The site on this TetR/AcrR family transcriptional regulator from Pseudonocardiaceae posed a mixed chemical problem. Its helices presented greasy side chains right beside histidines, aspartates and arginines, so a helical minibinder had to cover hydrophobic surface without stranding the polar groups. Structures and outcomes alike were computed rather than measured, with each swap's effect inferred from how the modelled interface scored.

Target: MGRKPQLDQQLITQAAVELLNEAGLAELTTRRLATKLGVQSPTLYWHVKNKDELLDLVAEAICADAFTIDETLPWCAQLASGLRQFRALLRTHRDAAALLRERPPTGPHRRAHIETTQRILRGAGFTEHDTQGIARLLAAHMLNTTADDVGNDDAYFELGIEIILDGLTQRAKRRSSNPAPSTPHAADPAGP

Starting binder: LSLPLLRRPVEVLKRLLEEHMREAEERIRENEGRDLDAAEIDRALRSAAQDIYAQLDELERRL

Modelled complex:
Amino acid sequence: MGRKPQLDQQLITQAAVELLNEAGLAELTTRRLATKLGVQSPTLYWHVKNKDELLDLVAEAICADAFTIDETLPWCAQLASGLRQFRALLRTHRDAAALLRERPPTGPHRRAHIETTQRILRGAGFTEHDTQGIARLLAAHMLNTTADDVGNDDAYFELGIEIILDGLTQRAKRRSSNPAPSTPHAADPAGP
Amino acid sequence: LSLPLLRRPVEVLKRLLEEHMREAEERIRENEGRDLDAAEIDRALRSAAQDIYAQLDELERRL
Repeated sequence: MGRKPQLDQQLITQAAVELLNEAGLAELTTRRLATKLGVQSPTLYWHVKNKDELLDLVAEAICADAFTIDETLPWCAQLASGLRQFRALLRTHRDAAALLRERPPTGPHRRAHIETTQRILRGAGFTEHDTQGIARLLAAHMLNTTADDVGNDDAYFELGIEIILDGLTQRAKRRSSNPAPSTPHAADPAGP
Repeated sequence: LSLPLLRRPVEVLKRLLEEHMREAEERIRENEGRDLDAAEIDRALRSAAQDIYAQLDELERRL
């Protein structure tokens, strides 16, 4: 009764991630994937229509690992922990940061990591507009300082995170302190 | 922690922030009058980046 598994999305995804790690982003093509799977290109096409779908499939697989943030930490430490864990996750896969810079965040796993950052920022009292804008800024910094082959990227990431989080702390203090002479009215959308 | 060793990382971060602010300004122009929520999100990004950039300007003056 044991049957050979059919070509399915999970098998394709695993092979695509292996191909990324073995040969790099430039070699991650549907042709190379079909060869690795031992199938003809038309057979693979039924599952993955083009290179963009292949890249998004791999990006989602890389982002599928969850990470744990200690919610007893101050919000800055929670953000730093999340960014470090996500960066560490990306660094376990060849060219992963470059892949995520190339592709927009469209899948649920990648979106879940972004939503974690947003949750922490909301808990710190940022407005919804600040939350979304700051989350984008943090992701961009992390992706642009996770280079695979440039020497001081750890130092650039860590220094940048320290400076960015200090700036955000000052920004949060200004909003929570409220103007020294008065408290914003309830109709003021900038108030905490 | 040597101040000369900080010069390049500070310059790189300033360049990244400048690029993010420029891109946000482009998106603000594209969404203004069409999607006010999207424009406000990018204004928030730009404002936060400006705050951080001002800190970097001060640090750079000490170098």

The binder had 63 residues, so every residue numbered higher belongs to the target.

### Mutant 1

In p.Leu45Val, a leucine on the binder's second helix, resting against target Gly133 and Arg136, was shortened. The mutant was inferior by the score, and the start remained the working design. Val45 touched Gly133 and Leu137, and losing Arg136 may have been the cost.

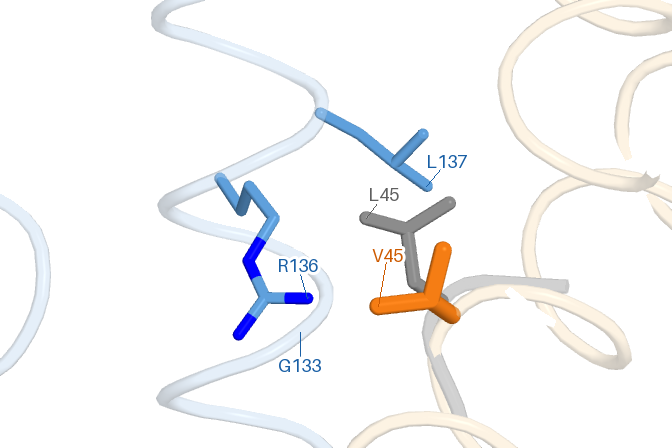
The p.Leu45Val swap beside Gly133, Arg136 and Leu137, with the old side chain gray, the new one orange and target residues blue. Each close-up shows one of several predicted models, with close polar atoms joined by dashes; some don't hold up in repeat predictions, and the text doesn't count them.

### Mutant 2

Late in the second helix, p.Leu56Met replaced a leucine touching Ile163. A far weaker binder was expected. No reliable pose emerged, though flexible methionine may have fitted less snugly than branched leucine.

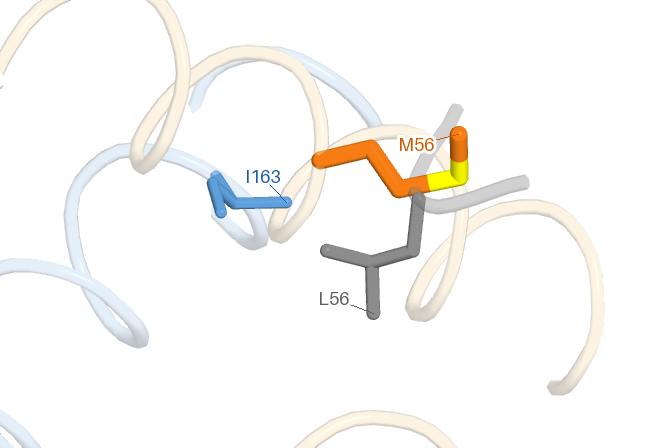
The p.Leu56Met swap near target Ile163, overlaid on the earlier pose.

### Mutant 3

The pair p.Leu6Lys + p.Ala48Gly altered a first-helix contact with Leu159 and a second-helix contact with Arg171. By the score it was far inferior, and its placement was uncertain. Either charge beside a hydrophobic patch or a helix-loosening glycine could have been responsible.

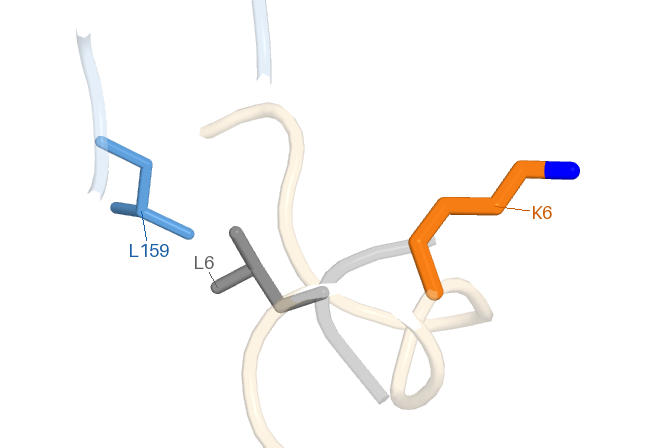
The p.Leu6Lys swap near target Leu159, overlaid on the earlier pose.

### Mutant 4

Before p.His20Thr + p.Ile41Tyr, first-helix His20 lay against Leu137 and Ala140, and second-helix Ile41 against His129 and Gln132. The prediction was for much weaker binding. With no trustworthy pose, threonine's short reach and tyrosine's bulk were only suspects.

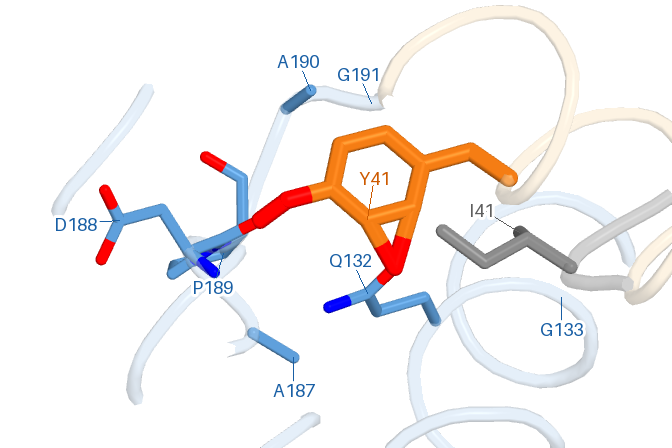
The p.Ile41Tyr swap with target residues including Gln132 and Gly133.

### Mutant 5

With p.Arg27Tyr + p.Ala48Val, the first helix lost a positive charge near Arg136, while the alanine against Arg171 grew. This scored as far inferior and gave no dependable pose. Valine might have crowded a tight spot, but its effect could not be separated from tyrosine's.

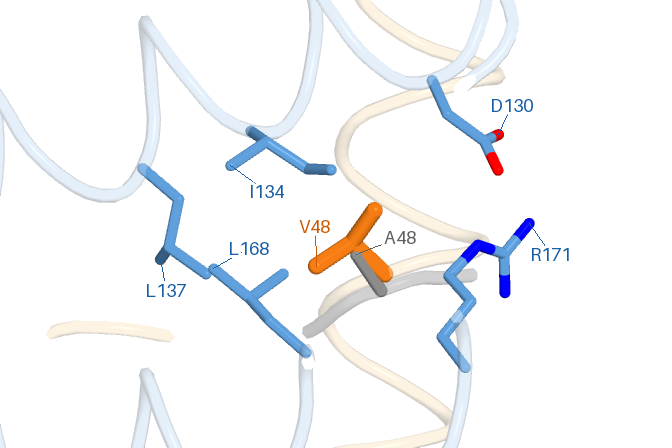
The p.Ala48Val swap among target Asp130, Ile134, Leu137, Leu168 and Arg171.

### Mutant 6

Early in the second helix, p.Asp37Glu lengthened an acid hydrogen-bonded to His129. The score was essentially unchanged, and Asp37 stayed. Glu37 kept the bond and also leaned on His129, suggesting that either length could deliver the carboxylate.

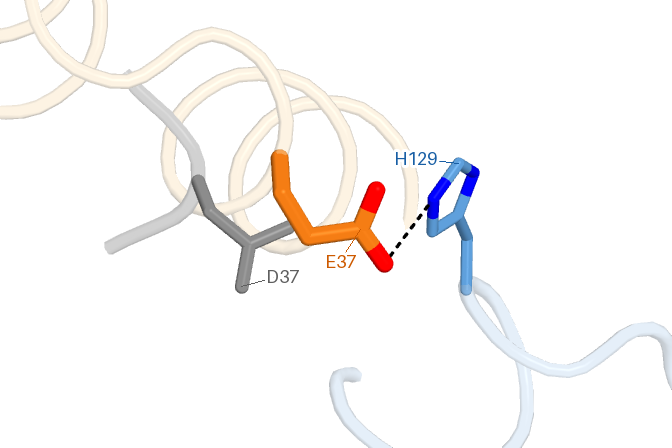
The p.Asp37Glu swap beside target His129.

### Mutant 7

The swaps p.Asp37Asn + p.Ile41His changed that same His129 partner and the isoleucine against His129 and Gln132. The mutant was expected to be a far weaker binder. It could not be placed reliably, and either lost charge or lost hydrophobic contact might have contributed.

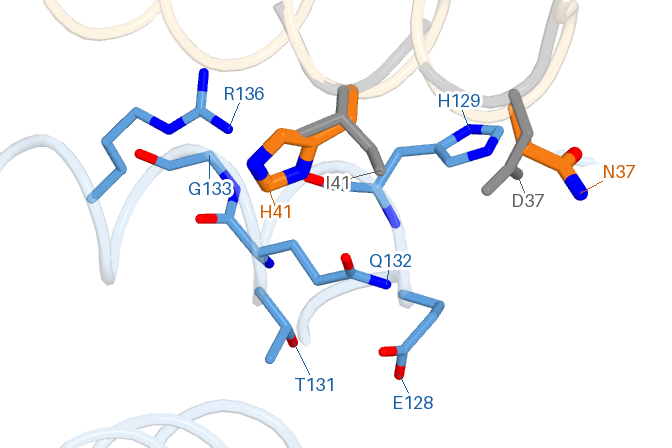
The p.Asp37Asn + p.Ile41His swaps near target His129, Gln132 and Arg136, overlaid on the earlier pose.

### Mutant 8

On the second helix, p.Gln55Val removed a glutamine that hydrogen-bonded to Asp166 and the Gly167 backbone. It was superior by the score and became the working design. Val55 sat against Ile163 and Asp166, while binder Arg8 gained a salt bridge to Asp149, Val12 met Val150 and Leu16 met Thr145. Covering Ile163 was probably worth more than hydrogen bonds for which water could compete.

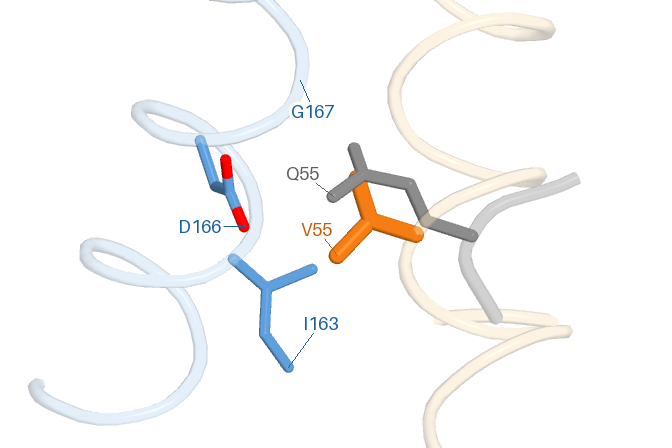
The p.Gln55Val swap beside target Ile163, Asp166 and Gly167.

### Mutant 9

In p.Asp42Glu + p.Leu56Tyr, two second-helix residues grew: the acid bridging to Arg136 and the leucine on Ile163. Binding was predicted to be far weaker than for the working design. No convincing pose formed. Trouble at position 56 would echo the methionine result, although Glu42 was never tested alone.

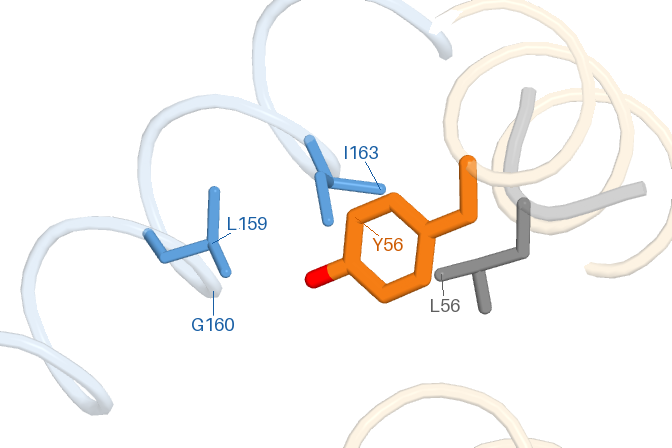
The p.Leu56Tyr swap near target Leu159, Gly160 and Ile163, overlaid on the earlier pose.

### Mutant 10

Next, p.Val55Met lengthened the side chain touching Ile163 and Asp166. The score rated it inferior, so valine stayed. Met55 lay against Asp166 and Gly167, and binder Arg8 and Val12 lost contacts at Asp149 and Val150. Like glutamine, methionine missed Ile163, which suggested that a compact branch suited this spot.

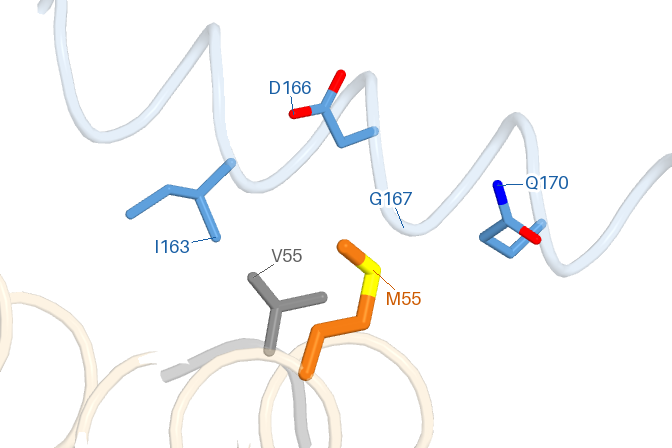
The p.Val55Met swap beside target Ile163, Asp166, Gly167 and Gln170.

### Mutant 11

On its own, p.Asp37Asn turned the acid bonded to His129 into an amide. A much weaker binder was predicted. Asn37 retained the hydrogen bond, although the distant Arg8 and Val12 contacts again fell away. Since glutamate had been tolerated, charge probably mattered, but the local contacts did not explain so large a drop.

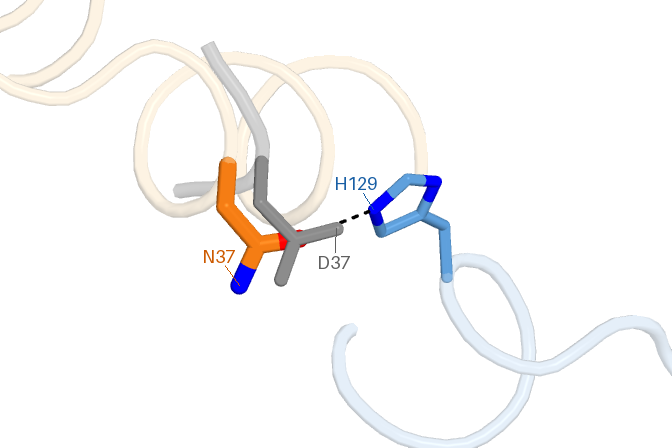
The p.Asp37Asn swap beside target His129.

### Mutant 12

The p.Leu45Val swap recurred alongside Val55, where Leu45 touched Gly133, Arg136 and Leu137. It scored about level with the working design, and leucine was retained. Valine kept all three contacts, binder Leu16 and His20 gained contacts with His141, and Ala44 left His129. The cost of shortening apparently depended on the surrounding interface.

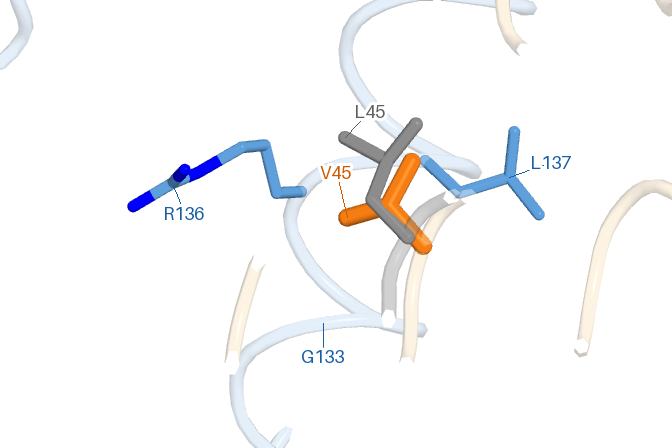
The p.Leu45Val swap beside target Gly133, Arg136 and Leu137.

### Mutant 13

Early in the first helix, p.Leu5Gly + p.Pro9Phe replaced a leucine on Tyr156 and a proline on Tyr156 and Leu159. Expected to be a stronger binder, this became the working design. Gly5 only grazed the target, whereas Phe9 spanned Val150, Tyr156, Leu159, Gly160 and Ile163. Binder Leu1 and the Leu6 backbone also engaged Tyr156, although the Arg8 bridge to Asp149 and the Val12 contact with Val150 disappeared. The ring plausibly filled a hydrophobic hollow over Gly160, but the swaps arrived together.

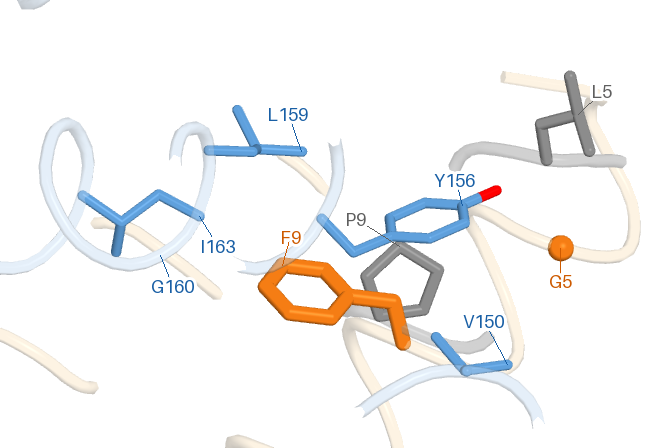
The p.Leu5Gly + p.Pro9Phe swaps beside target Val150, Tyr156, Leu159, Gly160 and Ile163.

### Mutant 14

Keeping Gly5, p.Phe9Leu put a smaller aliphatic group in place of the ring covering that patch. The result was far inferior by the score and lacked a reliable pose. Hydrophobicity alone seemed insufficient here, pointing to the ring's size or flatness.

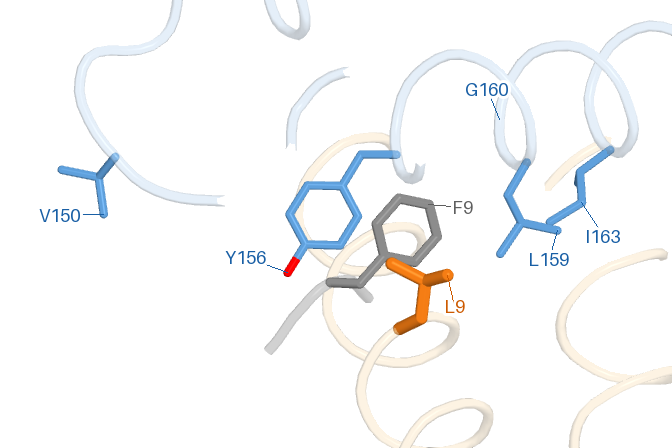
The p.Phe9Leu swap beside target Val150, Tyr156, Leu159, Gly160 and Ile163.

### Mutant 15

The pair p.His20Leu + p.Asp51Gly replaced a histidine that touched Leu137 and Ala140 and hydrogen-bonded to His141, plus a second-helix acid bridging Arg171 and Arg174. It was expected to bind far more weakly. Leu20 kept only Ala140, Gly51 made no lasting contact, and several other first-helix contacts vanished. Lost polar pairing at either position could have explained this, as could a floppier helix.

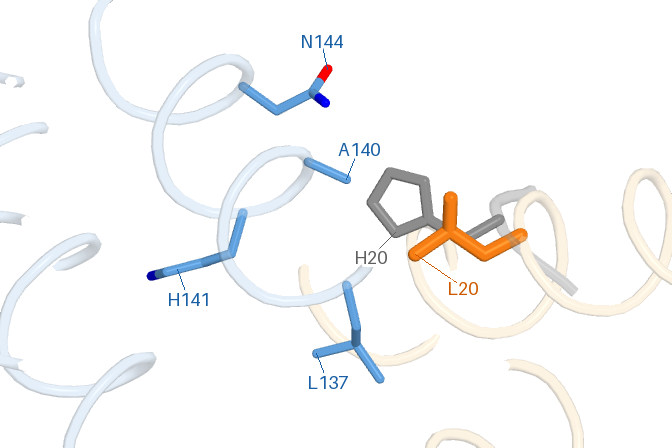
The p.His20Leu swap beside target Leu137, Ala140, His141 and Asn144.

### What the predictions favored

The best design carried p.Leu5Gly + p.Pro9Phe + p.Gln55Val and was far superior to the start by the score.

Final binder: LSLPGLRRFVEVLKRLLEEHMREAEERIRENEGRDLDAAEIDRALRSAAQDIYAVLDELERRL

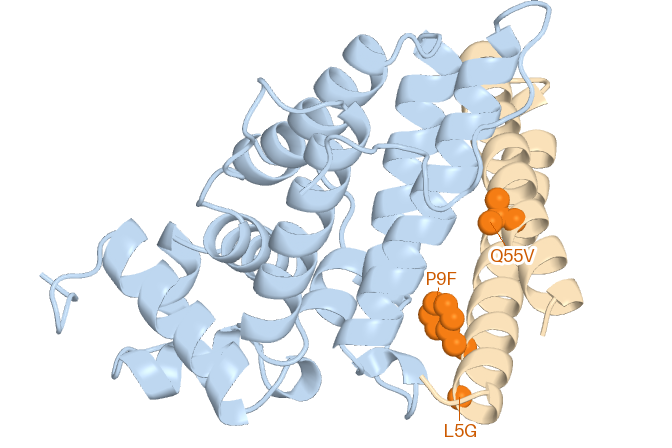
The final complex, with the target pale blue, the binder pale orange and side chains that differ from the start as orange spheres.

The predictions favored close hydrophobic cover of the target from Tyr156 to Ile163, using an aromatic ring at binder position 9, compact valine at 55 and leucine at 56. Leucine was also the safer choice at 45. At the polar margins, they favored an acid of either length at 37, facing His129.

The best design also kept Asp42 against Arg136, Asp51 against Arg171 and Arg174, His20 against His141, hydrophobic Ile41 and small Ala48, though these were only changed in pairs. The clearest things to avoid were a neutral amide at 37, methionine at 55 or 56, and trimming the ring at 9 to leucine.